The target is an HxlR family transcriptional regulator from Sinomicrobium oceani.

Target sequence: MPFSTRETSEKTNVKPVSVLFDLLGRSRAVDILWYLSSGTRTFRKLRDHCSPVSPTTLDKRLKELIQGCLIEKIPEGYALTTQGKDILEILKPLEPWATQWASMFEKP

Starting minibinder sequence: PSPEEIDAQDERNAQELMKMLEDEAENDDILALFGKMTVPSLARVVARVVLRSGSREDVMRAPILGLYFLYLNA

Predicted starting complex, target first:
Amino acid sequence: MPFSTRETSEKTNVKPVSVLFDLLGRSRAVDILWYLSSGTRTFRKLRDHCSPVSPTTLDKRLKELIQGCLIEKIPEGYALTTQGKDILEILKPLEPWATQWASMFEKP
Amino acid sequence: PSPEEIDAQDERNAQELMKMLEDEAENDDILALFGKMTVPSLARVVARVVLRSGSREDVMRAPILGLYFLYLNA
Repeated sequence: MPFSTRETSEKTNVKPVSVLFDLLGRSRAVDILWYLSSGTRTFRKLRDHCSPVSPTTLDKRLKELIQGCLIEKIPEGYALTTQGKDILEILKPLEPWATQWASMFEKP
Repeated sequence: PSPEEIDAQDERNAQELMKMLEDEAENDDILALFGKMTVPSLARVVARVVLRSGSREDVMRAPILGLYFLYLNA
């Protein structure tokens, strides 16, 4: 498992779903995946999309997503892998579900 | 506590969470904030942020971290 070589080298009982939650919960992680769903993007386009974000934070996030096999670097920029497309399809229903779920708390 | 006191506390927590999300706080800082809440309060606070956010970042990050917190504490 590529993203586990360093992060999970520690001697712990870390479940894979916990590693996935932690990665997807990081600032800009899902935002990047979503933006890449429409095509390959250069670093500059990603930075502009995620603005304001520090270039250091963006670079770190991209490396983490590559290590997690969700995106890959190609000559034209960054693109979703098959795994990245799969997890994004799982995440897409979450946005409207969360909005509908959240609306249940508007009434006292 | 009265419903008004609960709502005021939920509002303070929601404002703090929105500020943390805007400031790109680390996961652990947001999880620590959730740790100061009951599960019903966490749900209400996350919901409040989702409904008020104008950004996909906050709409996705808040519930993902909320679910992550609940998973860690199951």

All structures and binding effects described here are computed predictions, not measurements.

## Trial 1: Q15->E

When it comes to Q15->E, predicted binding to the target gets better. Neither side chain at this helix 1 position makes steady target contact, although the binder's M60 gains packing on the target's W34. Any benefit from the added charge is presumably indirect. This variant becomes the template, the best design so far, on which further mutations are made.

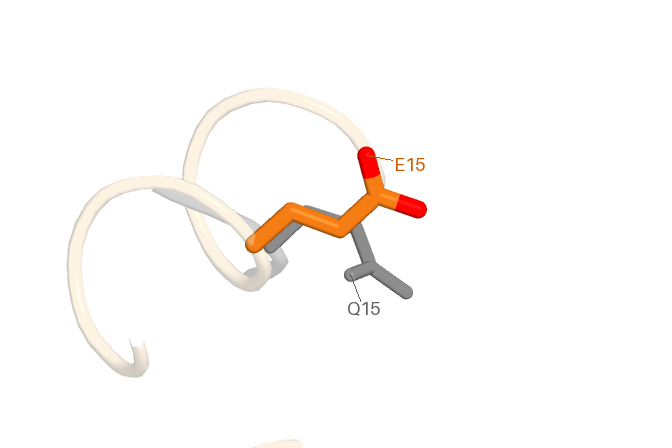
Q15->E, with no target residue near enough to draw; in close-ups, the old side chain is gray, the new one orange and target residues blue. In every panel, a dashed line is a polar contact in that particular model; some don't hold up in repeat predictions, and the text doesn't count them.

## Trial 2: Y71->F

In the binder's helix 4, Y71->F is predicted to weaken binding. The tyrosine packs on the target's V17 and F21, while phenylalanine keeps only V17 in this model. The hydroxyl may help position the ring at this hydrophobic patch, so Y71 stays.

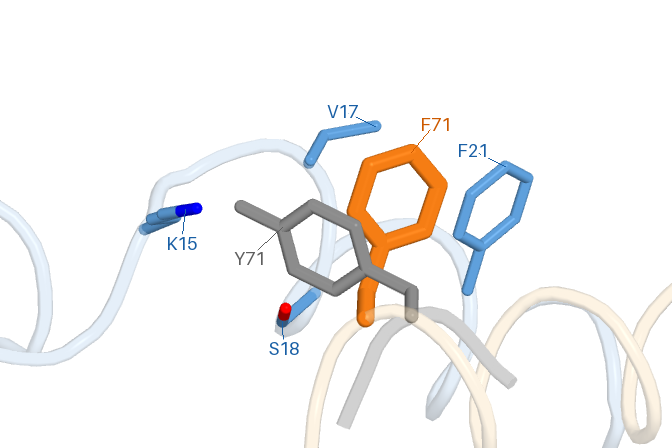
Y71->F with the target's K15, V17, S18 and F21.

## Trial 3: E57->A

With E57->A, the binder is expected to hold the target more loosely. In helix 4, E57 packs on the target's S27 and R28 and hydrogen-bonds to the R28 backbone, despite the nearby like charge of target D31. Alanine only packs on D31. The binder's D58 takes over the hydrogen bond, but its R56 and M60 lose contacts, including R56's salt bridge to target E95. Removing the repulsion apparently does not cover these losses, and E57 is kept.

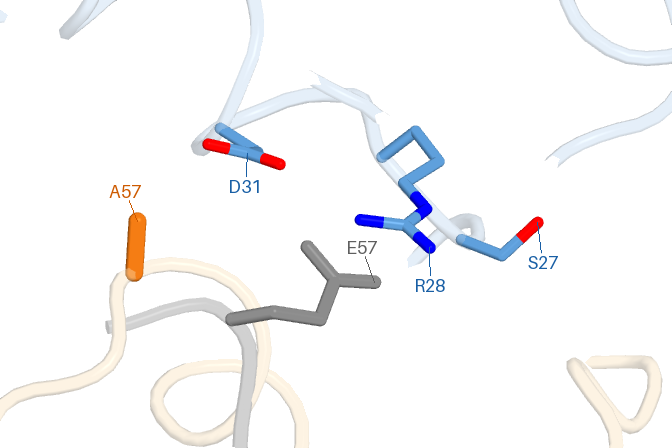
E57->A with the target's S27, R28 and D31.

## Trial 4: N13->D

When N13->D is introduced into the template, predicted binding declines sharply, and the variant cannot be placed reliably on the target. N13 lies in helix 1 without steady target contact, so the interface offers no explanation. The mutation is dropped.

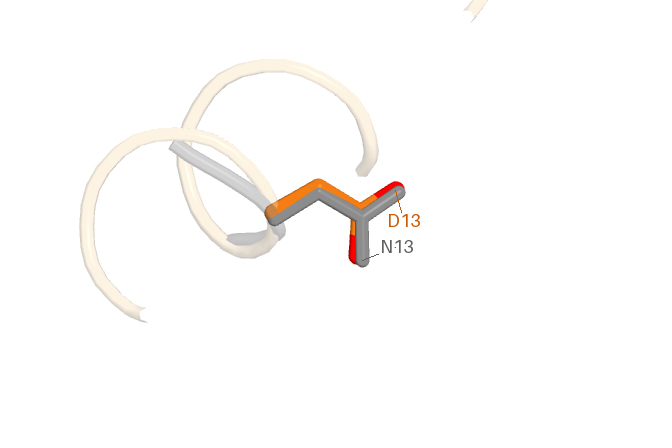
N13->D, overlaid on the template's pose, with no target residue near enough to draw.

## Trial 5: L72->F

As for L72->F, modelled binding gets much worse. The helix 4 leucine only grazes the target's S18, and phenylalanine finds no lasting contact. The neighboring binder residue Y71 also loses target F21, suggesting that the bulkier ring disturbs this end of the helix. L72 remains.

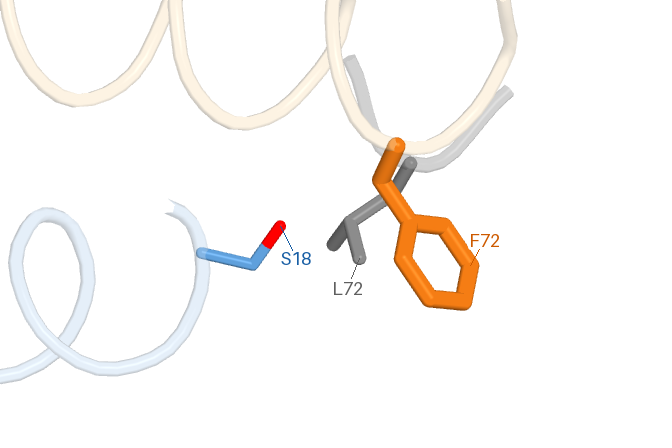
L72->F with the target's S18.

## Trial 6: E24->D

A loop mutation in the binder, E24->D, greatly weakens predicted binding. E24 packs on the target's S27 and V53 and hydrogen-bonds to its T57. Aspartate packs on S27 and T57 and forms a salt bridge with the target's R61, but gives up the hydrogen bond and V53. Binder I64 also loses target L94. Glutamate's longer reach seems to matter more than the new salt bridge, and it is retained.

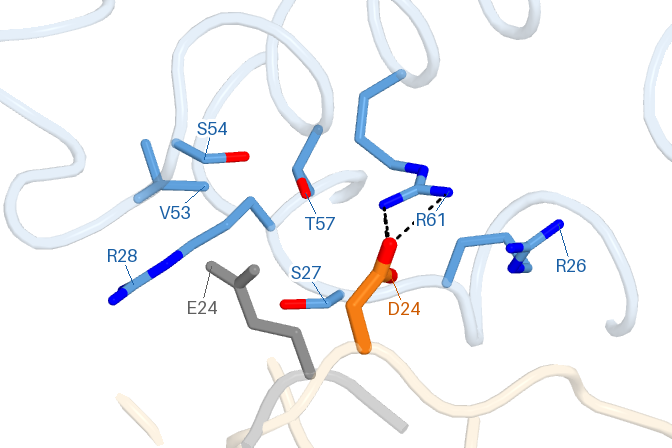
E24->D with the target's R26, S27, R28, V53, S54, T57 and R61.

## Trial 7: E26->L

With E26->L, the binder is predicted to grip the target more tightly. This loop glutamate just brushes the target's K60, and leucine has no steady target contact, so the contacts leave the gain unexplained. E26->L joins Q15->E in the template.

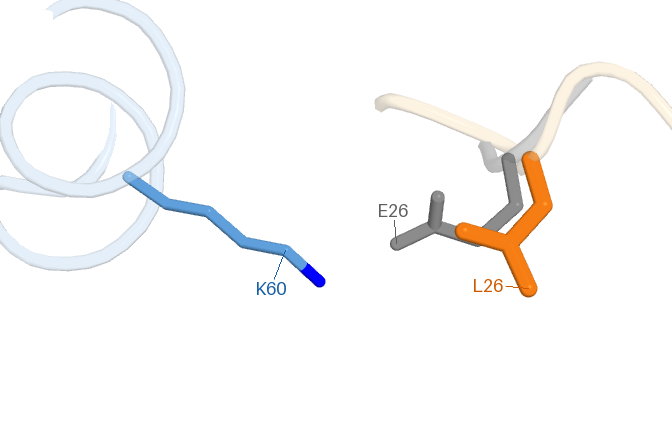
E26->L with the target's K60.

## Trial 8: A43->P and E57->D

When A43->P and E57->D enter the template together, computed binding falls steeply. In helix 3, A43 packs on the target's F105, and proline adds W101. D57 keeps the hydrogen bond and packing with target R28, but no longer touches S27 or sits close to D31's charge. Binder N27 loses its hydrogen bond and packing with target R26. This trial cannot divide the loss between the mutations, and neither is adopted.

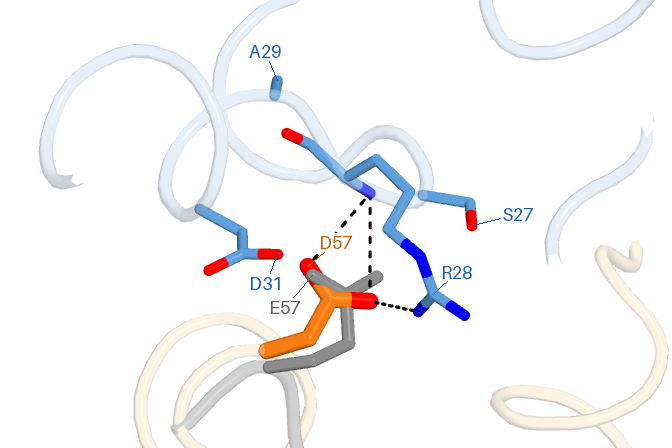
E57->D with the target's S27, R28, A29 and D31.

## Trial 9: A43->P

For A43->P alone, predicted binding gets worse. Proline again reaches the target's W101 as well as F105, and binder E24 touches target V53, but binder V50 loses target A98. Proline's rigid backbone may shift helix 3 enough to outweigh the added packing. The template keeps alanine.

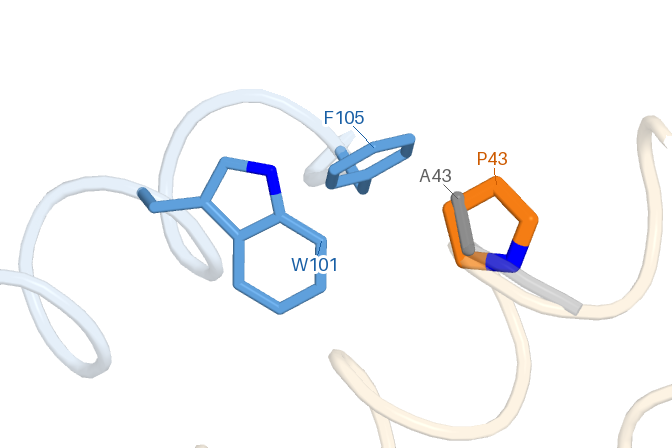
A43->P with the target's W101 and F105.

## Trial 10: A43->P and Y71->F

Paired in the binder, A43->P and Y71->F weaken modelled binding. P43 packs on the target's W101 and F105, and F71 retains both V17 and F21, so losing F21 is not inevitable with phenylalanine. Binder I64 gains target F21, and binder Y68 hydrogen-bonds to target D22. The extra contacts do not account for the decline, though each mutation was also unfavorable alone. Both are discarded.

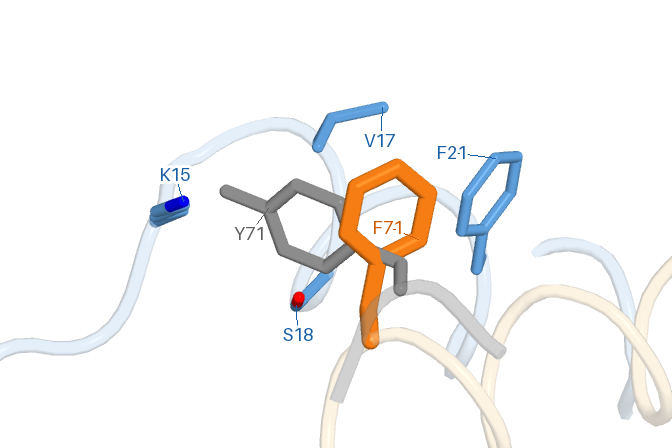
Y71->F with the target's K15, V17, S18 and F21.

## Trial 11: N27->D

Carrying N27->D, the binder is expected to attach far more loosely. In helix 2, N27 hydrogen-bonds to the target's D22 and to the backbones of D22 and R26, and packs on G25 and R26. Aspartate keeps only the R26 contacts: it lacks the amide's hydrogen-bond donor and puts a negative charge beside D22, which likely explains the loss. Binder D28 gains a salt bridge to target R6, while binder Y71 loses target F21. N27 stays.

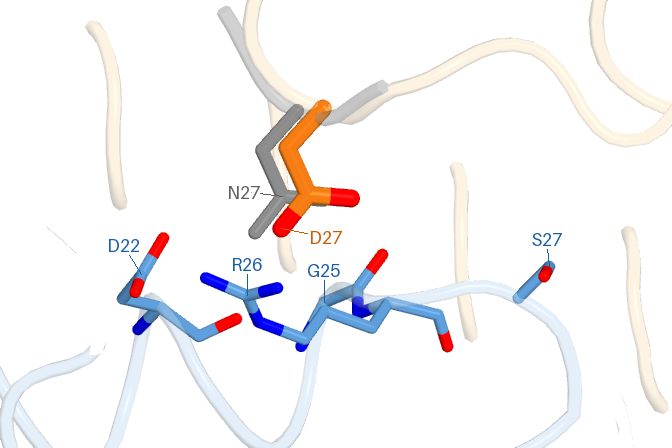
N27->D with the target's D22, G25, R26 and S27.

## Trial 12: A43->L and Y68->F

When A43->L and Y68->F are introduced, predicted binding declines greatly. L43 adds the target's W101 to F105, while F68, in helix 4, packs on target S18, F21 and D22 just as tyrosine does. Binder R56 gains packing on target E95, but binder N27 loses its contacts with target R26. Neither mutation can be singled out, and the template is unchanged.

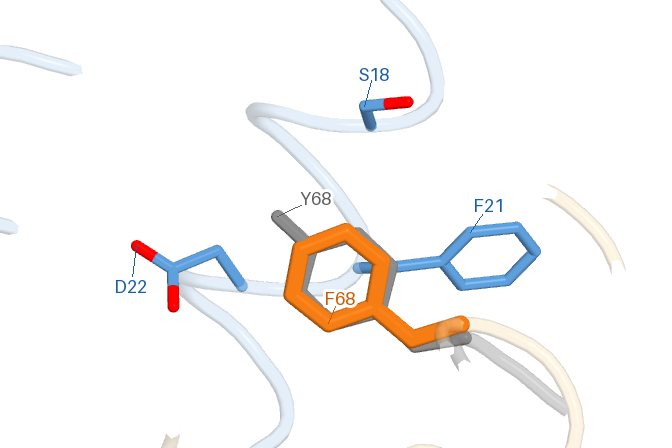
Y68->F with the target's S18, F21 and D22.

## Trial 13: I64->V

Turning to I64->V, computed binding gets much worse. Both side chains pack on the target's L24 from helix 4, so the contacts show no clear cause. Valine is one carbon smaller and may fill this hydrophobic site less snugly. Isoleucine is kept.

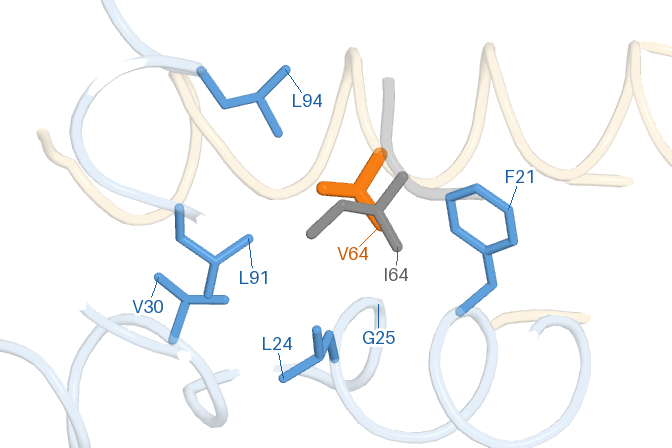
I64->V with the target's F21, L24, G25, V30, L91 and L94.

## Trial 14: R56->V

In helix 4 of the binder, R56->V severely weakens predicted binding, leaving no dependable model of the complex. Arginine lies against the target's W34 and forms a salt bridge with its E95. A short, uncharged valine is unlikely to replace either interaction, and it is rejected.

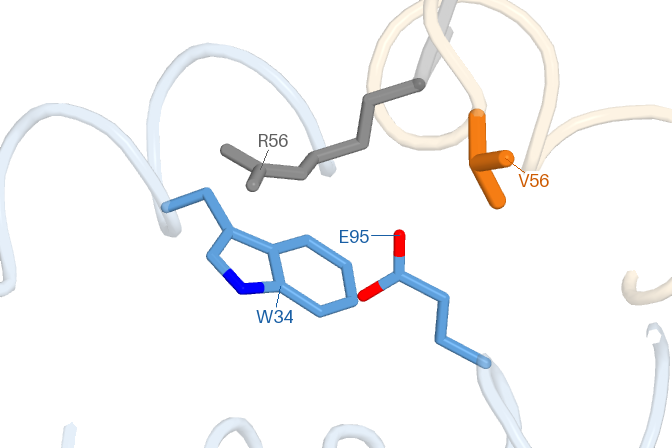
R56->V, with the target's W34 and E95.

## Trial 15: E57->D and P63->I

With E57->D and P63->I, the binder is modelled as holding the target more tightly. D57 preserves the hydrogen bond and packing with target R28, gives up S27, and packs on D31 without the close charge repulsion. In the same helix, P63 only skims target A98, whereas isoleucine packs on both L94 and A98, although binder M60 loses target L91. Better hydrophobic filling, a more regular helix and less repulsion could all contribute, but neither mutation is tested alone. Both enter the template.

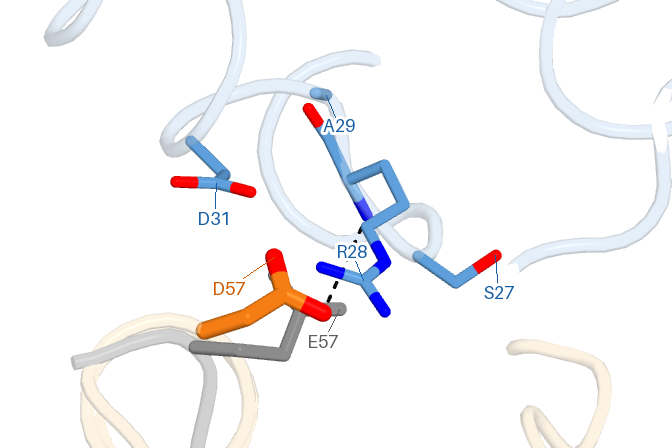
E57->D with the target's S27, R28, A29 and D31.

## Trial 16: R56->Q

When R56->Q is made in the new template, predicted binding declines. Glutamine holds neither the packing on target W34 nor the salt bridge to target E95. As with valine, this suggests that the site needs arginine's reach and positive charge. R56 remains.

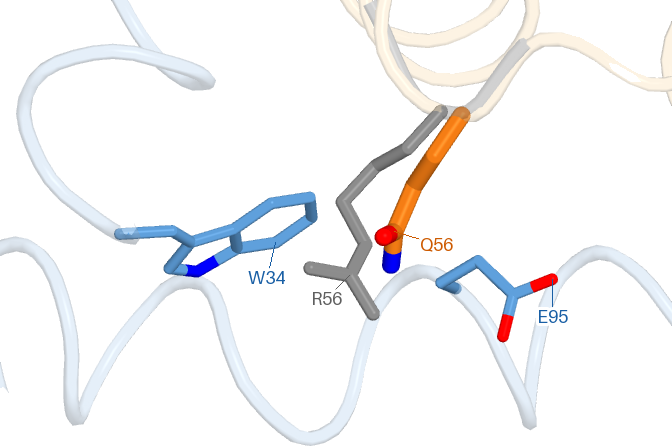
R56->Q with the target's W34 and E95.

## Trial 17: A43->I

In the case of A43->I, expected binding stays about where it was. Isoleucine adds the target's W101 to F105, but binder R44 loses F105, perhaps an even trade. The template retains A43.

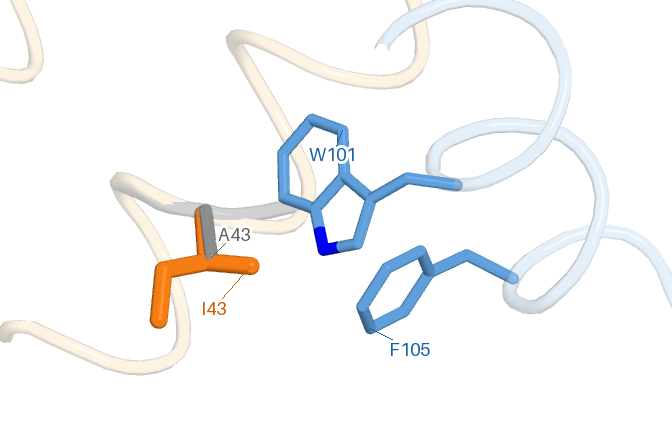
A43->I with the target's W101 and F105.

## Trial 18: A47->T and R61->H

Combined in the binder, A47->T and R61->H greatly weaken predicted binding, and no trustworthy pose emerges. In the template, A47 of helix 3 nestles against the target's W101, A102 and F105. Binder R61, in helix 4, hydrogen-bonds to the target's G25 backbone and packs on R26 and S27. Threonine may crowd the first site and histidine may fall short of the second, but their effects cannot be separated. Neither is kept.

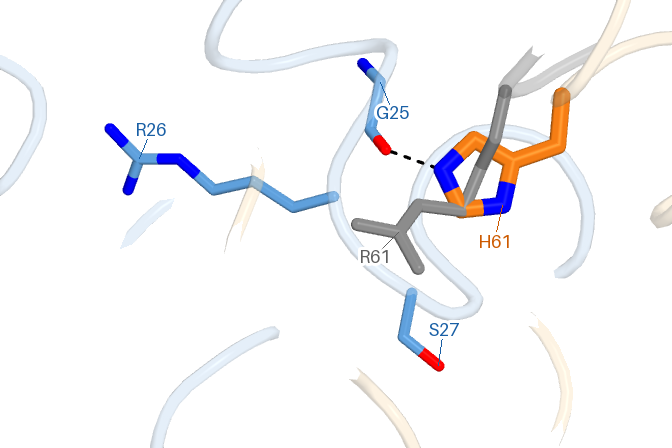
R61->H with the target's G25, R26 and S27.

## The final design

The best design comes from trial 15 and carries Q15->E, E26->L, E57->D and P63->I. It is predicted to bind far better than the starting design, with a confidently modelled interface.

Final sequence: PSPEEIDAQDERNAEELMKMLEDEALNDDILALFGKMTVPSLARVVARVVLRSGSRDDVMRAIILGLYFLYLNA

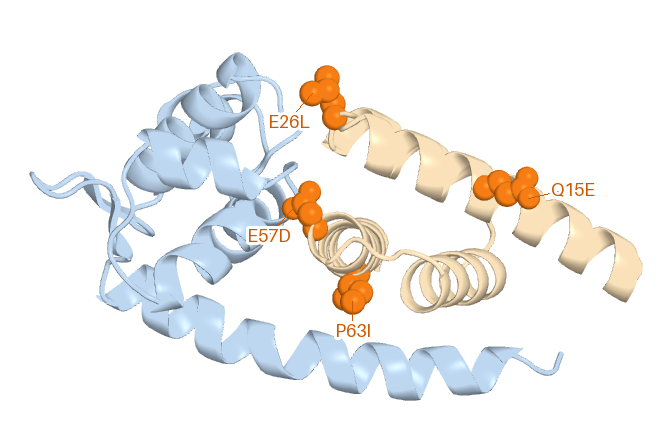
The final complex, with the target pale blue, the binder pale orange and side chains that differ from the start shown as orange spheres.

## What the target wants

The predictions favor a hydrophobic face on binder helix 4. M60 covers the target's V30 and W34, I63 meets L94 and A98, and I64, L67, Y68 and Y71 surround the patch centered on F21. In helix 3, binder A43, V46, A47, V50 and L51 line the target's surface from A98 to E106, where extra bulk at position 43 brings no predicted gain.

Around this packing, the models favor precisely fitted polar groups: a neutral amide at binder position 27 for target D22, arginine at 56 for W34 and E95, and glutamate at 24 beside S27 and R28. Binder D57 and R61 hydrogen-bond to the target's backbone at R28 and G25, respectively. Binder E15 and L26 are also favored despite lacking steady contacts.

The predictions argue against shortening binder residues 24, 56 or 64, placing a negative charge at 13 or 27, and using proline at 43, alanine at 57, or phenylalanine at 71 or 72.